# Nanobody variants against EutQ

The target was ethanolamine utilization protein EutQ from Alphaproteobacteria.

Target sequence: MTSTEKTPPRVARFADLSFAPRFAYPEMCEVTEVAGLADRSELAGGFARFRAAEIPWQVRYDELILVLEGQFSVETPEGVLSAGPRDTIWLPAGTPVTYRAEDALVFYSLQPASWASAEGEA

Starting nanobody, numbered sequentially along the chain: DVQLVESGGGVVQPGGSLRLSCVASGYISKFAFMGWYRQAPGKEREKVAHIFAVGYINYADSAKGRFTISRDESKNTVYLQMNSLRPEDTAAYYCRAVSFPSERAYWGQGTLVTVSS

A model of the two together, with the target as the first chain:
């Protein structure tokens, strides 16, 4: 595959996905990206599983989160955003958050997929 | 790679004040957040305060109104001003940072705070 071409269309089968730790809280969050920068995509998306989680972060990207299982909360300066299955949460780039869940599965989508490589000096 | 070094701990009487410092060996603007945690003997480590990259601050309930977190980017330093100290504030205090983009967590070695008469 050339360095400029996007990978072909495909199905990501949930049963085949391998989750890995995220957010420097490996016991609280695991993720699996299903599409993103490796595909030459402008957006990235994947699944995140949270267990007894209290995770501070500041998003560096625009993000939509779809809750699939359980209850999921995001503490923000504007207040606590609480969501259950089929609810979505919008987080614009720069939002400081604390993710909270006892046991939740979400799908996330974010842009730009290149946020990590685009991080420069302040 | 990144090192966090705390200082400013000591022994103080109830009602007293202390200012803790955490000096980072890299640019503190590279962290999603920095903060303070504490661990009293026989207890689990708990959050005291976080300061996020954009300057938003989050305090634990036990710290609100008595403790102030701040930062000085020119010195790569985060501070915890602790006022009206109580014996239950006695703990080892740890600095923590989580970096962009690697999302690595860093801990300092801790500084001891003892509040007793």
């Amino acid at each position: 595959m050339t360095s400029t071409e996007k990978t072909p269309p495909r199905v990501a089968r949930f049963a085949d996905l391998s989750f890995a730790p995220r957010f420097a809280y490996p016991e609280m969050c695991e993720v699996t990206e299903v599409a993103g920068l490796a595909d030459r995509s402008e957006l990235a998306g994947g699944f995140a599983r949270f267990r007894a989680a209290e995770i501070p972060w500041q998003v560096r990207y625009d993000e939509l989160i779809l809750v699939l299982e359980g209850q999921f909360s995001v503490e923000t300066p504007e207040g606590v955003l609480s969501a259950g299955p089929r609810d979505t949460i919008w987080l614009p780039a720069g939002t400081p958050v604390t993710y909270r869940a006892e046991d939740a599965l979400v799908f996330y989508s974010l842009q730009p997929a290149s946020w990590a490589s685009a991080e420069g000096e302040a | 790679d990144v090192q966090l070094v705390e200082s400013g701990g000591g022994v103080v009487q109830p009602g007293g004040s202390l200012r803790l410092s955490c000096v980072a060996s890299g640019y503190i603007s590279k962290f999603a957040f920095m903060g303070w945690y504490r661990q009293a003997p026989g207890k689990e480590r708990e959050k005291v305060a976080h300061i996020f990259a954009v300057g938003y601050i989050n305090y634990a309930d036990s710290a609100k109104g008595r403790f102030t977190i701040s930062r000085d980017e020119s010195k790569n330093t985060v501070y915890l001003q602790m006022n009206s100290l109580r014996p239950e504030d006695t703990a080892a205090y740890y600095c923590r940072a989580v970096s962009f983009p690697s999302e690595r967590a860093y801990w300092g070695q801790g500084t001891l705070v003892t509040v007793s008469s």

All structures were predicted, and every effect was derived by comparing modelled interfaces rather than by experiment.

## 1. p.Ala32Leu/p.Ala53Ser/p.Asn58Tyr/p.Phe100Ile

In the starting design, the first incumbent, Ala32 of CDR1 rested against target Trp57. In CDR2, the Ala53 backbone hydrogen-bonded to target Gln58, and Asn58 to target Glu75. Phe100 of CDR3 lay against target Trp57 and Arg60.

Our model suggested that these edits greatly hindered recognition of the target. No reliable binding pose emerged. Crowding or lost aromatic contact around target Trp57 was plausible, but no single edit could be blamed, and all were dropped.

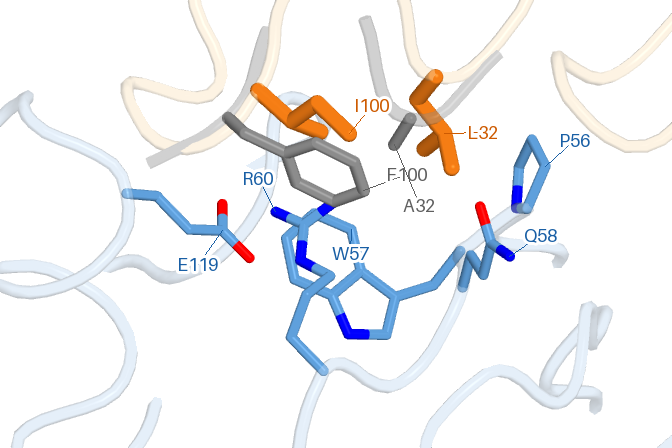
Edits p.Phe100Ile and p.Ala32Leu near target Pro56, Trp57 and Arg60, with old side chains gray, new ones orange and target residues blue. The close-ups each come from a single predicted structure, whose polar contacts are dashed; the text follows the consensus of the predictions, so the two can differ.

## 2. p.Phe100Trp

This edit enlarged the CDR3 ring that met target Trp57 and Arg60. The variant's predicted binding was weaker than the incumbent's, and its placement was uncertain. Tryptophan kept the aromatic character, so its size or shape may have suited the site less well. Phe100 stayed.

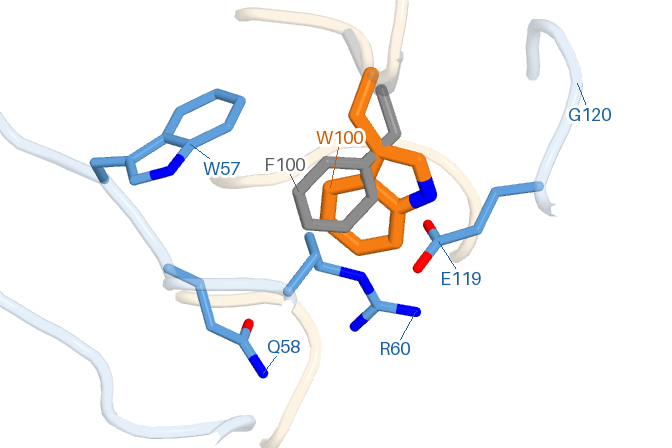
Edit p.Phe100Trp with target Trp57, Gln58 and Arg60.

## 3. p.Phe52Val

Phe52 of CDR2 covered target Pro56, Trp57 and Pro96, all in strands. Binding was modelled for the valine edit, which hurt it severely and left no dependable pose. Aromatic faces sit well against proline rings, and valine was probably too short to span this patch. The edit was rejected.

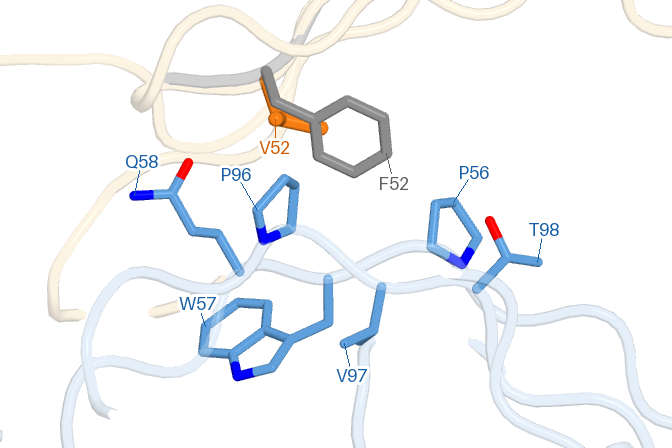
Edit p.Phe52Val, laid onto the earlier design's pose, with target Pro56, Trp57 and Pro96.

## 4. p.Ser99Ile

Ser99 of CDR3 only grazed target Trp57. The model suggested that isoleucine here strongly impaired recognition, and it could not place the nanobody reliably. So faint a contact did not explain the loss, although a side chain that branches close to the backbone might have distorted the loop. Serine was retained.

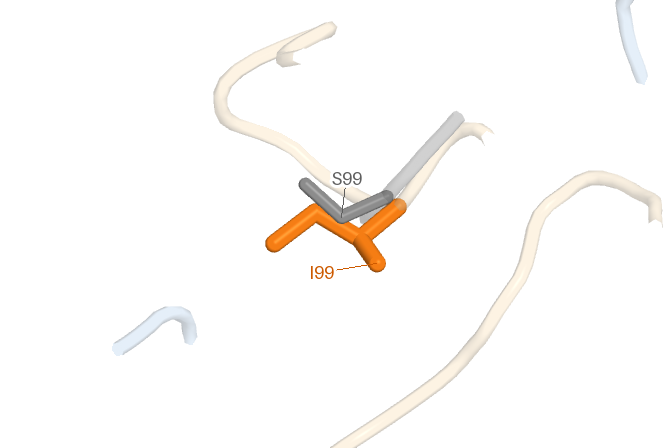
Edit p.Ser99Ile, with no target residue close enough to be drawn.

## 5. p.Phe33Arg

Phe33 of CDR1 sat against target Pro56. For the arginine variant, computed binding was much weaker than the incumbent's, with no trustworthy pose. The edit probably exchanged a useful nonpolar contact for a charge that was costly to bury, and it was discarded.

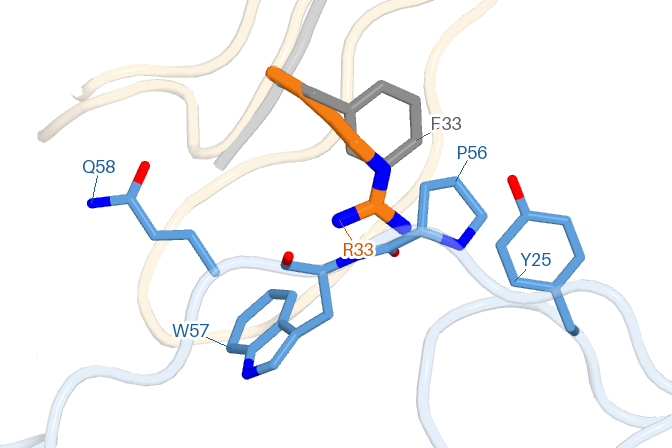
Edit p.Phe33Arg, laid onto the earlier design's pose, with target Tyr25, Pro56 and Trp57.

## 6. p.Glu103Gln

Glu103 of CDR3 formed a salt bridge with target Arg22, hydrogen-bonded to the backbone of target Phe23, and lay against both residues and target Trp57. Binding was evaluated for glutamine, which hurt it in the prediction and left the pose unresolved. Glutamine has a similar shape but no charge, so the salt bridge may have mattered in this version of the loop. The incumbent stood.

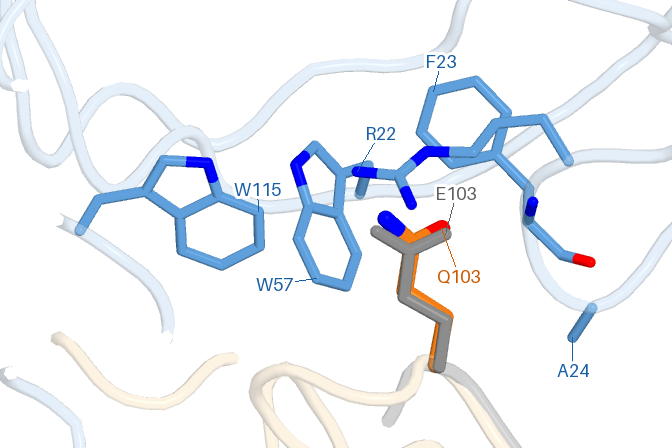
Edit p.Glu103Gln with target Arg22, Phe23 and Trp57.

## 7. p.Phe33Thr/p.Val98Pro/p.Ser99Trp/p.Phe100Val

Phe33 of CDR1 contacted target Pro56. In CDR3, Val98 and Phe100 pressed against target Trp57, Ser99 brushed it, and Phe100 also reached target Arg60.

Our model suggested that the combination sharply reduced recognition, and it gave no credible pose. Removing the phenylalanine rings could have stripped nonpolar contact, while proline and tryptophan could have reshaped CDR3. These effects were inseparable, and none of the edits was kept.

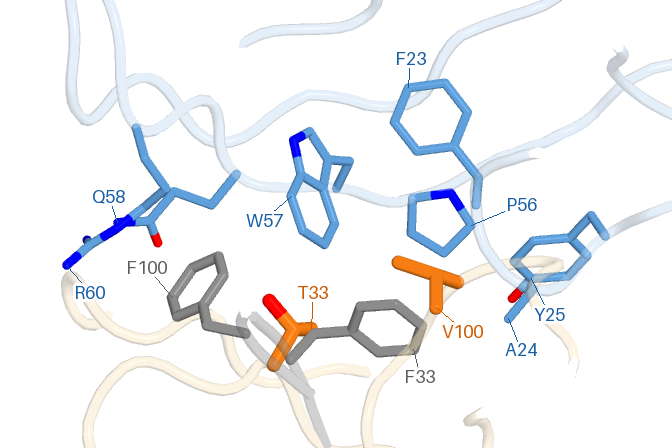
Edits p.Phe100Val and p.Phe33Thr, laid onto the earlier design's pose, with target Pro56, Trp57 and Arg60.

## 8. p.Pro101Ala

Pro101 of CDR3 leaned on target Trp115 and Ala116, in a helix. The alanine variant was predicted to bind more strongly than the incumbent.

Ala101 gave up those contacts and only skimmed target Glu119, so its own interactions did not explain the gain. Releasing proline's backbone constraint may have let neighboring binder residues settle better. This variant became the incumbent.

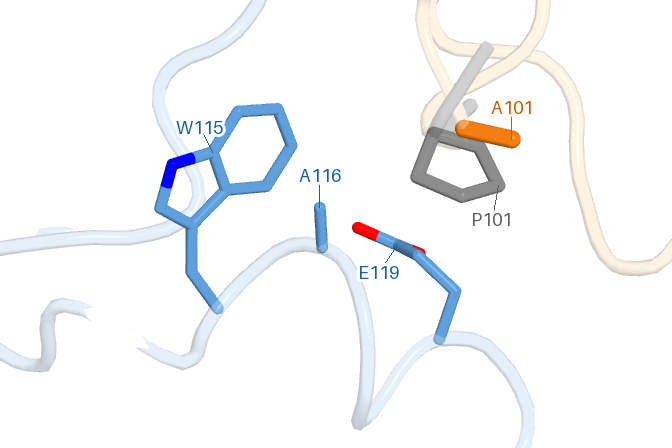
Edit p.Pro101Ala with target Trp115, Ala116 and Glu119.

## 9. p.Ala105Asn

Ala105 of CDR3 made only glancing contact with Ala24, in a target loop. Binding was modelled for asparagine, which helped it.

Asn105 rested firmly against target Ala24. The longer side chain probably closed a small gap, with an amide that could tolerate nearby water. The edit joined p.Pro101Ala in the new incumbent.

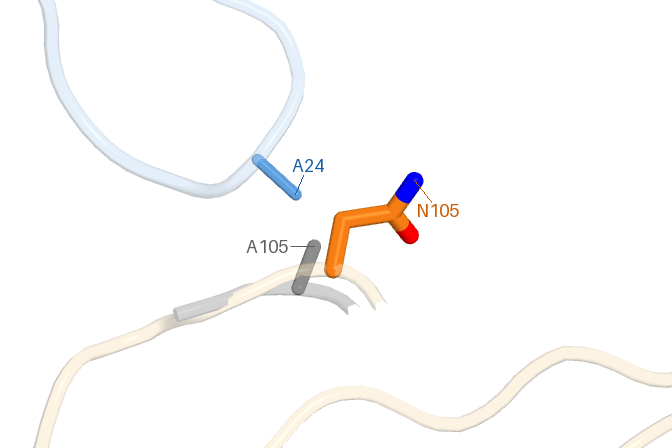
Edit p.Ala105Asn with target Ala24.

## 10. p.Ile28Val

Ile28 of CDR1 had no consistent contact with the target. The model suggested that shortening it to valine left recognition essentially unchanged.

Val28 just reached target Ala122, and framework Lys47 no longer sat near the like-charged target Arg100. Neither change brought a clear benefit, consistent with a peripheral position, and the edit was not adopted.

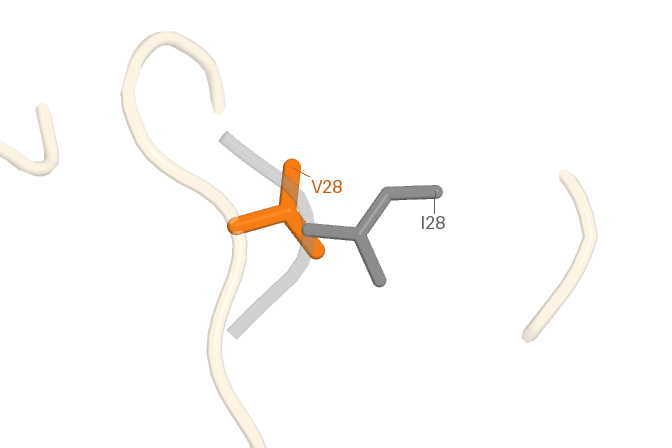
Edit p.Ile28Val, with no target residue near enough to be shown.

## 11. p.Arg96Tyr

Arg96 of CDR3 hydrogen-bonded to Tyr25 in a target loop. With tyrosine in its place, predicted binding was weaker than the incumbent's.

Tyr96 kept a hydrogen bond to target Tyr25, and binder Asn105 gained both a hydrogen bond and side-chain contact with that residue. The contacts therefore did not account for the decline, though the rigid ring may have fitted this loop less comfortably. Arg96 stayed.

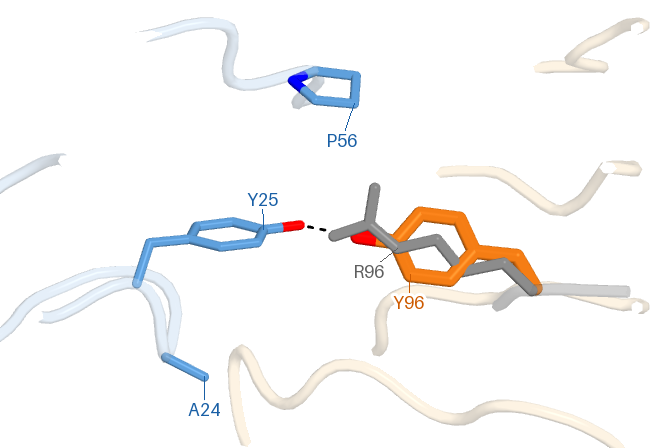
Edit p.Arg96Tyr with target Ala24, Tyr25 and Pro56.

## 12. p.Val98Thr

Val98 of CDR3 lay against target Trp57. Binding was computed for threonine, which neither helped nor hurt it appreciably.

Thr98 preserved the contact, while binder Asn105 moved against target Tyr25 and hydrogen-bonded to it. Threonine closely matches valine's shape, which apparently mattered more here than being wholly nonpolar. The incumbent was unchanged.

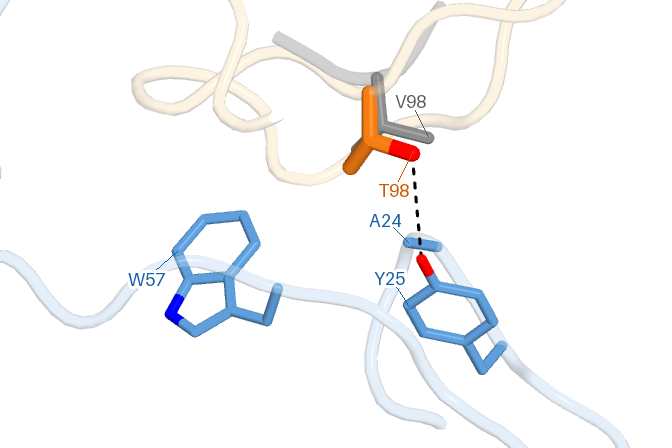
Edit p.Val98Thr with target Ala24, Tyr25 and Trp57.

## 13. p.Ser99Met

Ser99 of CDR3 still touched target Trp57 only lightly. Our model suggested that methionine had little effect on recognition.

Met99 was equally marginal, and binder Val54 gained contact with target Gly94. A flexible, unbranched side chain may have been easier to accommodate than isoleucine, although that earlier edit was made before positions 101 and 105 changed. Methionine was not carried forward.

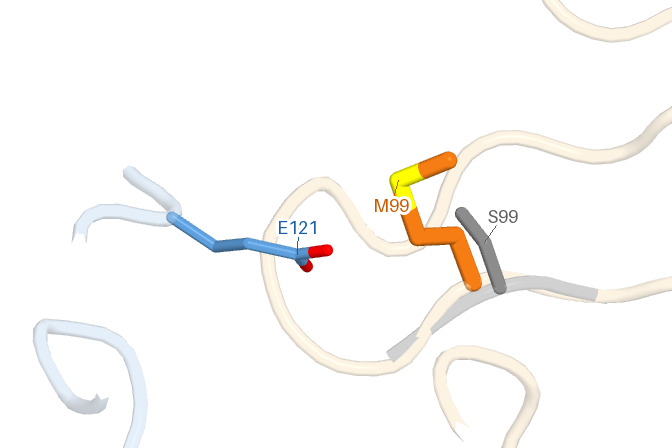
Edit p.Ser99Met with target Glu121.

## 14. p.Arg96Glu

This edit reversed the charge of the CDR3 residue that hydrogen-bonded to target Tyr25. The variant's modelled binding was on par with the incumbent's.

Glu96 also bonded to target Tyr25, and binder Val98 gained contact with target Ala24. A tyrosine hydroxyl can donate or accept a hydrogen bond, which could explain why either charge served. Arginine was retained.

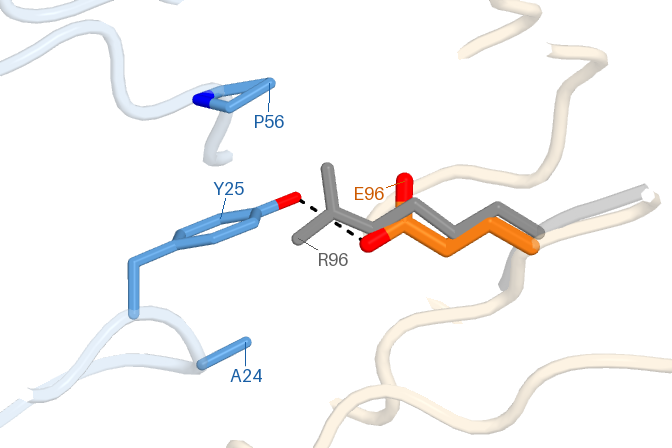
Edit p.Arg96Glu with target Ala24, Tyr25 and Pro56.

## 15. p.Phe52Ile/p.Ala53Gln/p.Phe100His/p.Glu103Trp

In CDR2, Phe52 covered target Pro56, Trp57 and Pro96, and the Ala53 backbone bonded to target Gln58. In CDR3, Phe100 now contacted target Trp57, Gln58, Arg60 and Glu119, while Glu103 paired with target Arg22 and lay against target Phe23 and Trp57.

Binding was evaluated for the set, which hurt it badly in the model and yielded no reliable pose. Losing the ring at position 52 echoed p.Phe52Val, but the other edits could also have disrupted the surface around target Trp57. All were dropped.

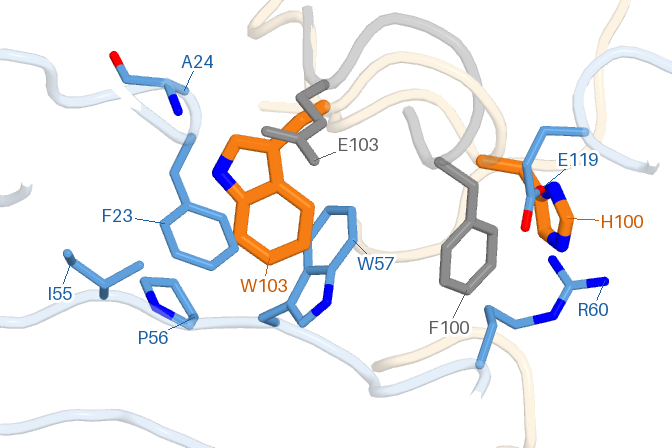
Edits p.Glu103Trp and p.Phe100His, laid onto the earlier design's pose, with target Phe23, Trp57 and Arg60.

## 16. p.Asn58Ser/p.Arg96Tyr/p.Ser99Arg/p.Glu103Gln

Asn58 of CDR2 hydrogen-bonded to target Glu75. In CDR3, Arg96 bonded to target Tyr25, Ser99 grazed target Trp57, and Glu103 held its salt bridge to target Arg22 while contacting target Phe23 and Trp57.

The model suggested that these edits together enhanced recognition. Ser58 made no lasting contact, Tyr96 kept the bond to target Tyr25, and Arg99 hydrogen-bonded to the backbone of target Ala122. Gln103 hydrogen-bonded to target Arg22, lay against target Phe23, Trp57 and Trp115, and formed a backbone-to-backbone hydrogen bond with target Ala24.

Elsewhere, binder Phe33 gained contact with target Trp57 and binder Val54 with target Gly94, while framework Lys47 was no longer close to target Arg100.

Both p.Arg96Tyr and p.Glu103Gln had lowered predicted binding alone, the latter in the starting design. Their effects therefore probably depended on their neighbors, perhaps through a reseated CDR3. No edit could be credited individually, and the whole set was adopted.

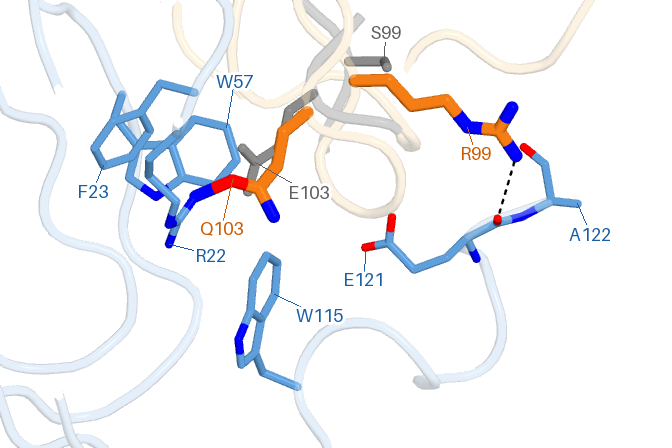
Edits p.Glu103Gln and p.Ser99Arg with target Arg22, Phe23, Trp57, Trp115 and Ala122.

## The final design

The best design carried p.Asn58Ser/p.Arg96Tyr/p.Ser99Arg/p.Pro101Ala/p.Glu103Gln/p.Ala105Asn. It was predicted to bind far better than the start, with a confidently modelled interface.

Final sequence: DVQLVESGGGVVQPGGSLRLSCVASGYISKFAFMGWYRQAPGKEREKVAHIFAVGYISYADSAKGRFTISRDESKNTVYLQMNSLRPEDTAAYYCYAVRFASQRNYWGQGTLVTVSS

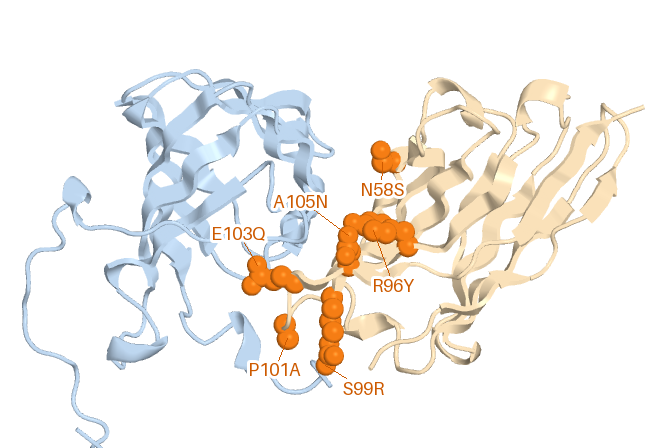
The final complex, with the target pale blue, the binder pale orange and side chains that differ from the start as orange spheres.

## What the target wants from a binder

The predictions favored nonpolar coverage of target Pro56, Trp57 and Pro96, with phenylalanine at binder positions 33, 52 and 100. Binder Ala32 and a compact valine or threonine at 98 added contact with target Trp57. In CDR2, His50 met target Pro56, Tyr56 met target Pro77 and Pro96, and the backbones of Ala53 and Val54 bonded to target Gln58.

Along the target loop from Arg22 to Tyr25, the predictions favored polar CDR3 residues: asparagine at 105, a hydrogen-bond partner of no required charge at 96, and glutamate or, in the final combination, glutamine at 103. Alanine was preferred to proline at binder position 101, and arginine at 99 reached the target's C-terminal backbone.

The models argued against replacing the central phenylalanines, even with tryptophan at 100, and against isoleucine at 99. They also cautioned against making p.Arg96Tyr or p.Glu103Gln alone, since these were favorable only as part of a larger set of edits.